Engineer: The target is a bacterial TaqI-like C-terminal specificity domain-containing protein.

Target sequence: MIRRRGIRVQYICGLLNSKLLDFYFKIVTTTFNSGYFAANKQYVEKLPIRTINFSDPADVARHDRMVALVQSMLTLHKQSAAARLPDEKERITRQIQTTDRQIDKLVYQLYNLTPAEIAIVEGSS

Starting minibinder: MSYNFSKEQIESAEILLEYLLSKANGDEDEEFFDEDISKALKMYIEMKKQGINIYSVLLSILENQ

Predicted starting complex, target first:
């Protein structure tokens, strides 16, 4: 049977590039460098990838919004690589930063982070 | 390759993304070995430490399809 709809790779990429997952990887990196955890698959299995309830239209909308934001990010990075004028490159950089903040906001909503938890994540950056 | 990523960097990103995607979608078929996933995670963490933008890595993967 061919899977017609499911979680898209863009959704996974958006989570992995978010400040929340960067915070998680910072913890993992500190533990890994000490030699504390030998079984790295254990950390990948514990990665807090938020799944999507495709029976819930609001949840599907959150997934599709992330996909659209990440697709915009891919386009912006391609445009940045092609840009030759400093002013053009700076404009694209600002758009990347804005889109990146929109992705982080959506991730905080997906994971139901409190303002205190958001402050911890953003302060560790 | 337009983004100058090594073959190992590309393959590691592919393995990690495919593993997480399969797990997130509830796929039961396990084609992933523990050593491959561990290597992929190590490379991914190293890329992040170097400041490599994973969106650029994903773009490189998709454009090679």

Analyst: All structures and effects on binding here are model predictions, not measurements.

Engineer: What happens with aspartate in place of the binder's Leu41 and phenylalanine in place of its Tyr55?

Analyst: Leu41 rests against target Phe25, Asn40 and Val44; Tyr55 sits among target Cys13, Asn17, Val70, Met73, Leu74 and His77. Predicted binding is stronger, and both changes are kept. Asp41 hydrogen-bonds to the target backbone at Tyr43 and Val44, which a leucine side chain cannot do. Phe55 keeps the same neighbours, suggesting this largely nonpolar pocket needs no hydroxyl. Either change could contribute.

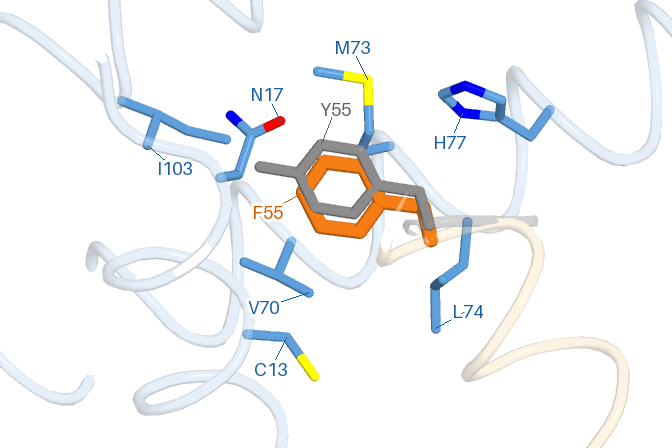
Phenylalanine in place of Tyr55 near target Cys13, Met73, Leu74 and His77, with the old side chain gray, the new orange and the target blue. The close-ups each come from a single predicted structure, whose polar contacts are dashed; the description keeps to bonds found in a majority of the models.

Engineer: And proline in place of Leu17, tryptophan of Leu20, lysine of Ile45 and leucine of Lys48?

Analyst: Leu17 touches target Val9 and Cys13; Leu20 meets target Ile12, Leu16 and Leu47; Ile45 contacts target Tyr43. Lys48 bonds to the target's Asp22 and Leu16 backbone. The mutant scores far below the running best, with no reliable placement. Proline may disrupt the first helix, tryptophan may crowd its site, and leucine cannot form a salt bridge.

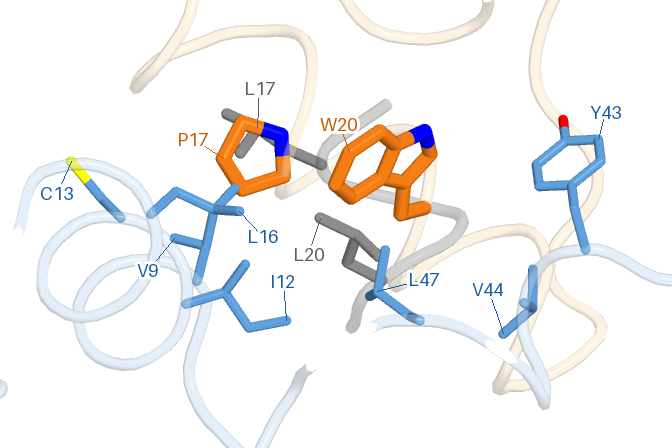
Tryptophan in place of Leu20 and proline of Leu17, near target Val9, Ile12, Leu16 and Leu47.

Engineer: What about valine in place of Tyr44 and isoleucine of Leu59?

Analyst: Tyr44 spans target Phe25, Val44 and Leu47; Leu59 meets target Leu74, His77 and Lys78. Predicted binding is much weaker. The binder's new valine reaches only target Tyr43, and Ile59 loses target Lys78. Removing the ring probably leaves a nonpolar hollow unfilled.

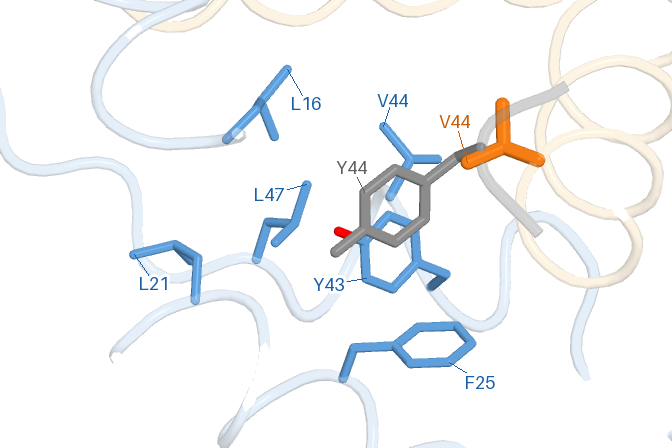
Valine in place of Tyr44, near target Phe25, Tyr43, Val44 and Leu47.

Engineer: Suppose asparagine goes in place of Asp34, methionine of Phe55, isoleucine of Leu59 and proline of Leu62?

Analyst: Phe55 fills its pocket and Leu59 lies by target Leu74, while Leu62 grazes that leucine and Asp34 has no lasting partner. The combination is predicted to weaken binding. Met55 loses target Cys13 and Asn17, and Ile59 loses target Leu74. Methionine may fill the pocket less fully, and proline may distort the third helix.

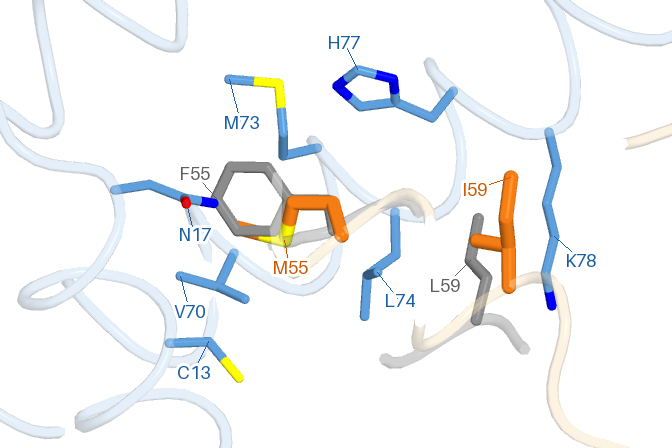
Methionine in place of Phe55 and isoleucine of Leu59, near target Cys13, Asn17, Leu74 and His77.

Engineer: And serine in place of Phe33, with isoleucine in place of Leu59?

Analyst: Phe33, in a loop, makes no persistent target contact; Leu59 touches target Leu74, His77 and Lys78. This scores above the running best and replaces it. Ser33 also stays clear, and Ile59 retains target Leu74 and Lys78. The contacts don't explain the gain.

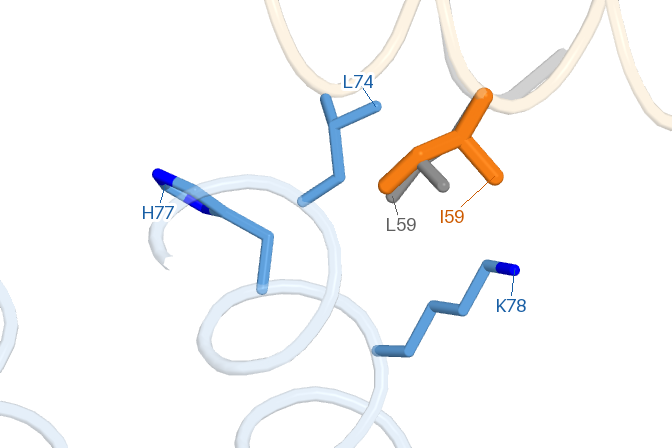
Isoleucine in place of Leu59, near target Leu74, His77 and Lys78.

Engineer: How about isoleucine in place of Leu17 and leucine of Ala40?

Analyst: Leu17 lies against target Val9 and Cys13, and Ala40 brushes target Val44. Predicted binding is far weaker, and the model cannot settle on a complex. Isoleucine's branching may fit poorly, or position 40 may lack room.

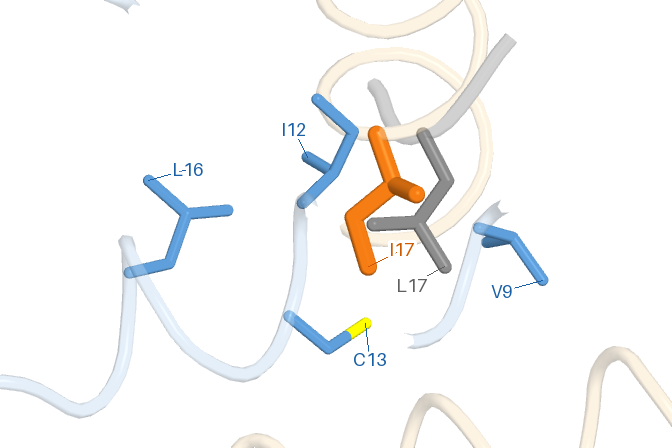
Isoleucine in place of Leu17, near target Val9, Ile12, Cys13 and Leu16.

Engineer: Phenylalanine in place of Asp41 and glutamate of Leu62?

Analyst: Asp41 holds the target backbone at Tyr43 and Val44; Leu62 skims target Leu74. The pair scores below the running best. Phe41 reaches target Phe25 and Val44, while Glu62 remains peripheral. The added nonpolar contact probably cannot repay the lost hydrogen bonds.

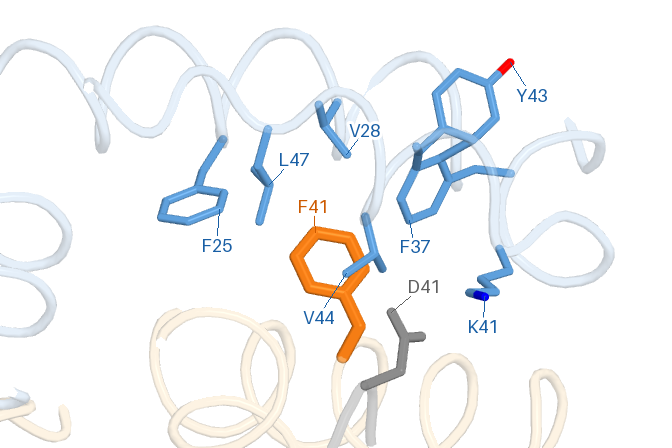
Phenylalanine in place of Asp41, near target Phe25, Tyr43 and Val44.

Engineer: What of asparagine in place of Tyr3 and phenylalanine of Ala40?

Analyst: Tyr3 touches target Ala81, and Ala40 just reaches target Val44. These changes are predicted to weaken binding greatly. Asn3 loses contact, while Phe40 presses against target Val44. Both mutants enlarging position 40 fare badly, hinting at crowding, though neither isolates it.

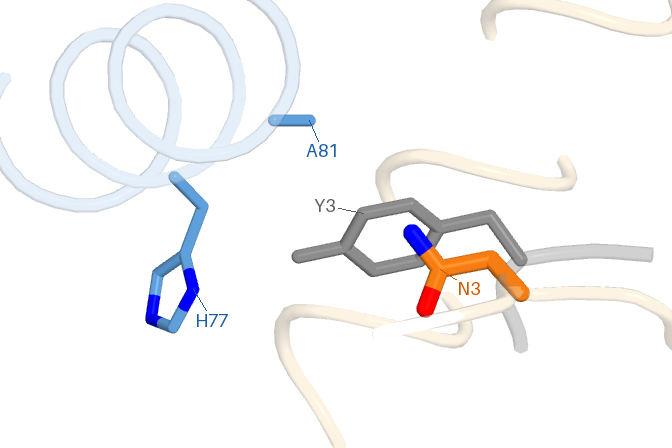
Asparagine in place of Tyr3, near target His77 and Ala81.

Engineer: Consider lysine in place of both Tyr19 and Leu21, arginine of Leu20 and leucine of Lys48.

Analyst: Tyr19 covers target Val44 and Glu45, Leu20 the target's Ile12 patch, and Leu21 target Ile7 and Arg8. Lys48 pairs with target Asp22. Predicted binding is much weaker, without a dependable pose. Charges likely suit this greasy surface poorly, and the salt bridge is forfeited.

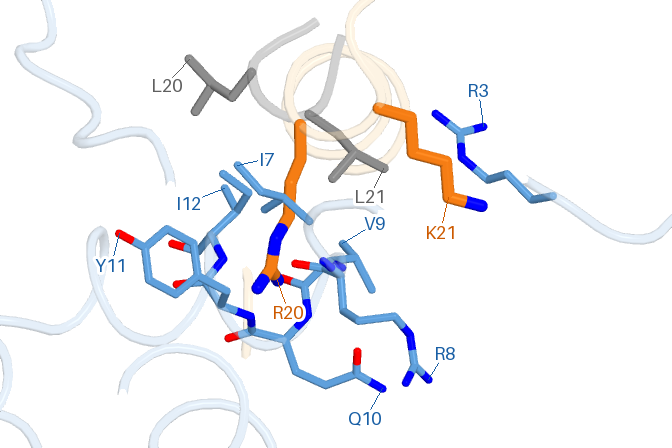
Arginine in place of Leu20 and lysine of Leu21, overlaid on the running best's pose near target Ile7, Arg8 and Ile12.

Engineer: Now isoleucine in place of Leu17, tryptophan of Tyr19, serine of Asp41 and tyrosine of Lys48?

Analyst: Leu17 contacts target Val9 and Cys13, Tyr19 target Val44 and Glu45, Asp41 the target backbone, and Lys48 target Asp22. The mutant scores far below the running best. Ile17 loses target Val9, Trp19 adds target Lys41, and Ser41 drops the backbone bonds. Tyr48 hydrogen-bonds to target Asp22 but lacks a charge. The lost polar anchors may explain it.

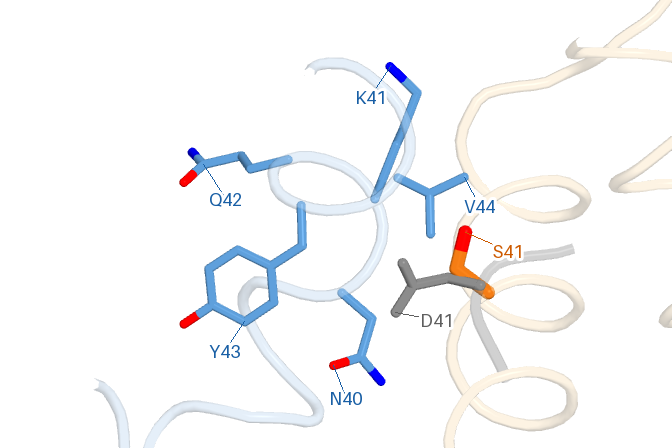
Serine in place of Asp41, near target Asn40, Tyr43 and Val44.

Engineer: What about leucine in place of Asp41 and phenylalanine of Leu58?

Analyst: Asp41 bonds to the target backbone; Leu58 bridges target Cys13 and Leu74. Predicted binding is far weaker. Leu41 meets target Phe25, Ala39 and Val44 without those bonds, and Phe58 loses target Leu74. Both losses plausibly matter.

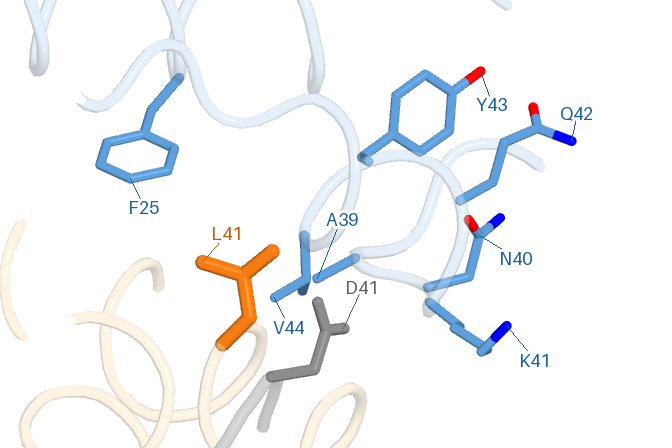
Leucine in place of Asp41, near target Phe25, Ala39, Tyr43 and Val44.

Engineer: And glutamate in place of Tyr19, lysine of Leu21, asparagine of Phe55 and leucine of Ile59?

Analyst: Tyr19 touches target Val44 and Glu45, Leu21 target Ile7 and Arg8, Phe55 its pocket, and Ile59 target Leu74 and Lys78. This is predicted to weaken binding sharply, and no trustworthy arrangement emerges. Leucine at 59 is the starting residue, so the polar replacements are likelier causes.

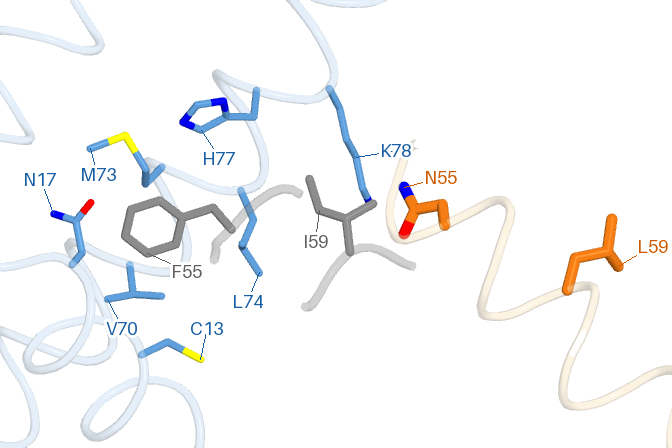
Asparagine in place of Phe55 and leucine of Ile59, overlaid on the running best's pose near target Met73, Leu74 and His77.

Engineer: Take threonine in place of Ile37, phenylalanine of both Asp41 and Leu58, and glutamate of Ile59.

Analyst: Ile37 meets target Glu45, Asp41 grips the target backbone, and Leu58 and Ile59 share target Leu74. It scores far below the running best. Thr37 makes only glancing contact, Phe41 lacks the backbone bonds, and Phe58 and Glu59 both leave target Leu74. Two binder helices probably loosen their hold.

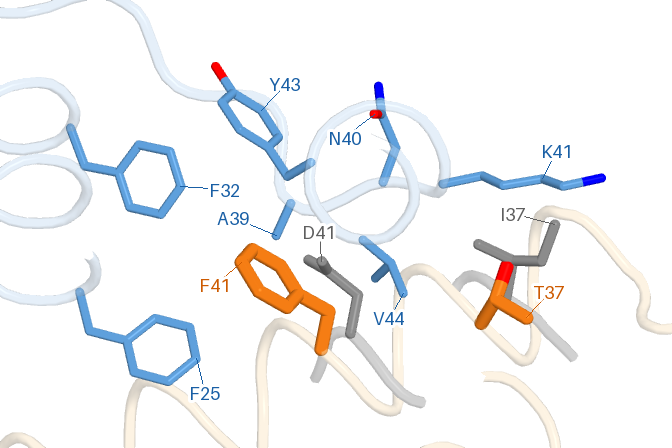
Phenylalanine in place of Asp41 and threonine of Ile37, near target Phe25, Lys41 and Val44.

Engineer: Valine in place of Ser38, with phenylalanine in place of Asp41?

Analyst: Ser38 has no regular partner; Asp41 bonds to the backbone of target Tyr43 and Val44. Predicted binding is much weaker. Val38 gains target Asn40 and Lys41, and Phe41 touches target Phe25, Val44 and Leu47. Again, nonpolar contact seems a poor substitute for those bonds.

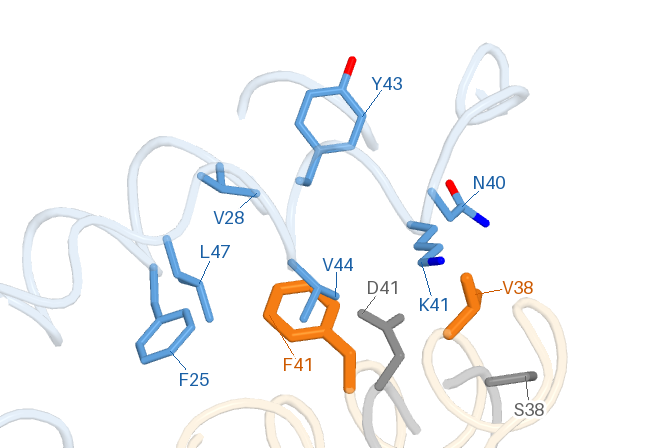
Phenylalanine in place of Asp41 and valine of Ser38, near target Phe25, Asn40, Lys41 and Val44.

Engineer: How about phenylalanine in place of Leu21 and glycine of Asn25?

Analyst: Leu21 lies along target Ile7 and Arg8, and Asn25 hydrogen-bonds to that isoleucine's backbone. The pair is predicted to weaken binding greatly. Phe21 adds target Arg4, but Gly25 loses the bond. That loss, with glycine's tendency to loosen helices, may be responsible.

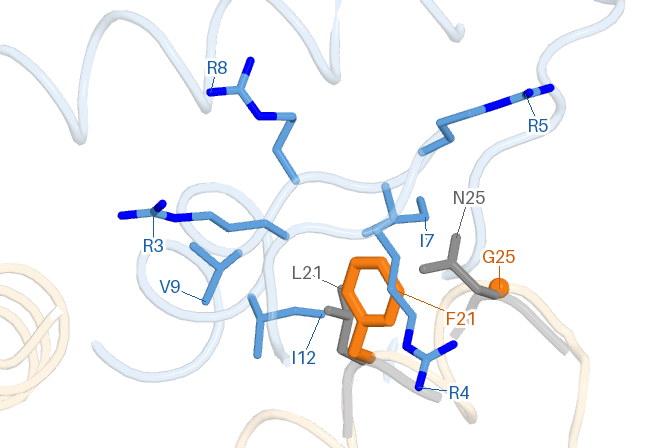
Phenylalanine in place of Leu21 and glycine of Asn25, near target Arg4, Ile7 and Arg8.

Engineer: Serine in place of Asn53 and valine of Ile59?

Analyst: Asn53 grazes target His77; Ile59 contacts target Leu74 and Lys78. The mutant scores below the running best. Both new residues keep the same partners, so the contacts leave this unexplained.

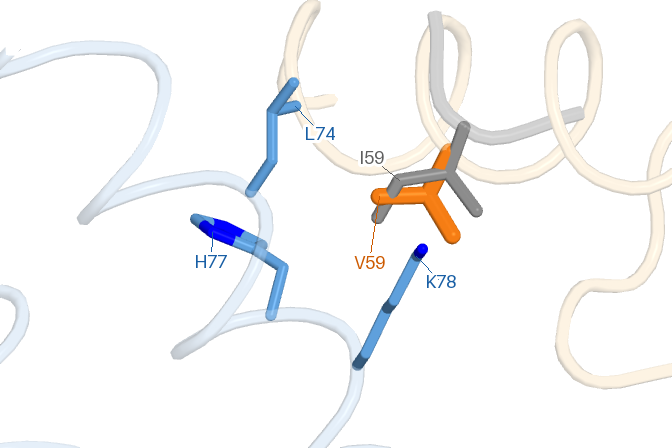
Valine in place of Ile59, near target Leu74, His77 and Lys78.

Engineer: What happens with glutamate in place of Tyr19 and methionine of Leu20?

Analyst: Tyr19 covers target Val44 and Glu45; Leu20 nestles among target Ile12, Leu16 and Leu47. Predicted binding is far weaker. The binder shifts, Glu19 loses contact, and Met20 trades target Leu47 for Val44. Target Glu45 may repel the new glutamate, although lysine and tryptophan here also belong to much lower-scoring mutants.

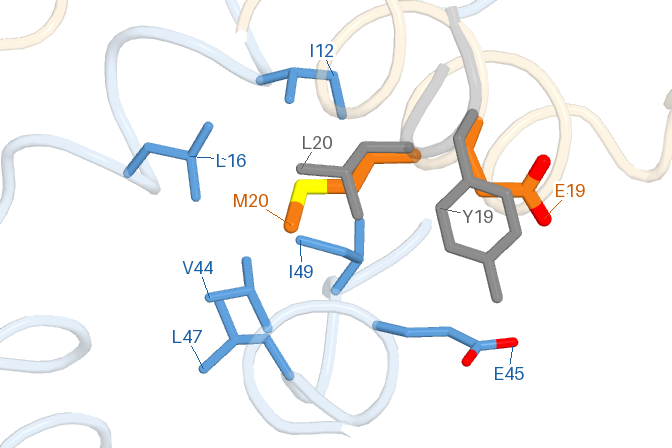
Methionine in place of Leu20 and glutamate of Tyr19, near target Ile12, Val44, Glu45 and Leu47.

Engineer: And leucine in place of Ile45, lysine of Ser56, tyrosine of Leu58 and glutamate of Leu62?

Analyst: Ile45 touches target Tyr43, and Leu58 target Cys13 and Leu74. Leu62 skims that leucine, while Ser56 has no consistent partner. Together the changes are predicted to strengthen binding, and all are kept. Leu45 adds target Phe25, Tyr58 adds target Val9, Lys56 brushes target His77, and Glu62 forms a salt bridge with target Lys78. Broader packing and charge pairing probably help, but credit is unresolved, and Glu62 made no such bridge earlier.

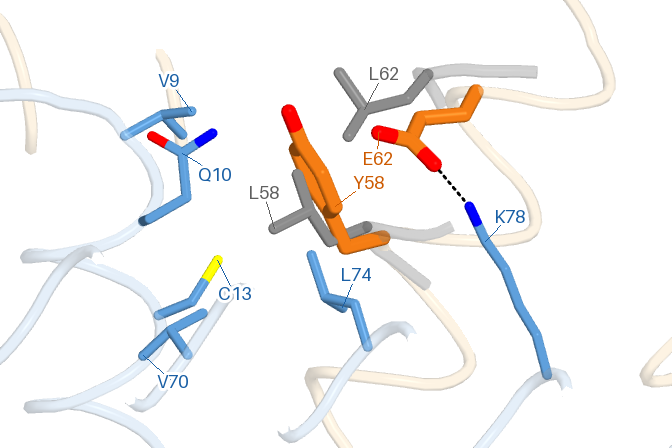
Tyrosine in place of Leu58 and glutamate of Leu62, near target Val9, Cys13, Leu74 and Lys78.

Engineer: What about serine in place of Phe55 and aspartate of Tyr58?

Analyst: Phe55 occupies its pocket, and Tyr58 spans target Val9, Cys13 and Leu74. This scores far below the running best, and its placement is uncertain. Small polar side chains likely leave that nonpolar surface uncovered.

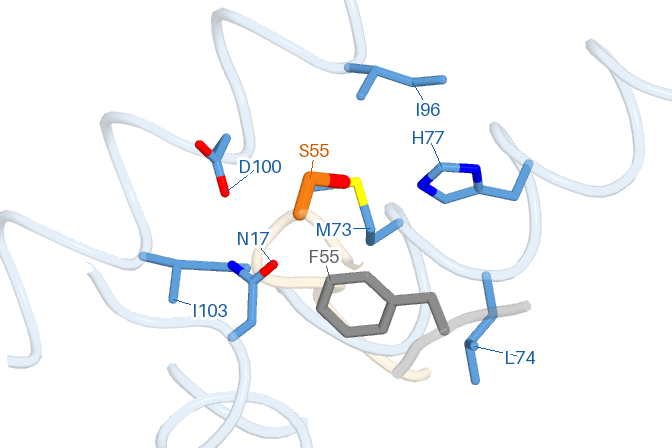
Serine in place of Phe55, overlaid on the running best's pose near target Asn17, Met73, Leu74 and His77.

Engineer: Where does that leave the design?

Analyst: The overall best carries Ser33, Asp41, Leu45, Phe55, Lys56, Tyr58, Ile59 and Glu62. It scores far above the start, with a confidently predicted interface.

Final sequence: MSYNFSKEQIESAEILLEYLLSKANGDEDEEFSDEDISKADKMYLEMKKQGINIFKVYISIEENQ

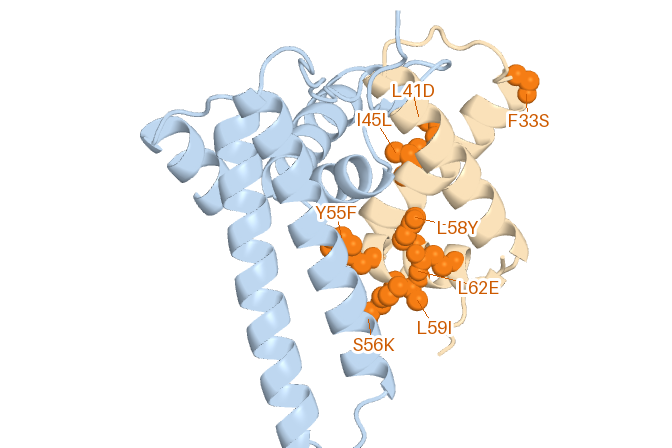
The final complex, with the target pale blue, the binder pale orange and side chains differing from the start as orange spheres.

Engineer: What does this target want from a binder?

Analyst: The predictions favor nonpolar contact across three helices, though every mutant combines changes, so individual preferences are inferences. On the first, leucines at 17, 20 and 21 cover the target's Ile7, Val9 and Ile12 region, and Tyr19 covers target Val44. On the second, Tyr44 and Leu45 meet target Phe25 and Tyr43. On the third, Phe55 and Tyr58 lie between target Cys13 and Leu74, with Ile59 alongside.

They also favor well-placed polar partners: Asn25 and Asp41 for the target's backbone, Lys48 for target Asp22, and perhaps Glu62 for target Lys78. They argue against replacing Asp41, shrinking the aromatic anchors, putting charges on the nonpolar face, enlarging Ala40, or placing proline or glycine in the helices.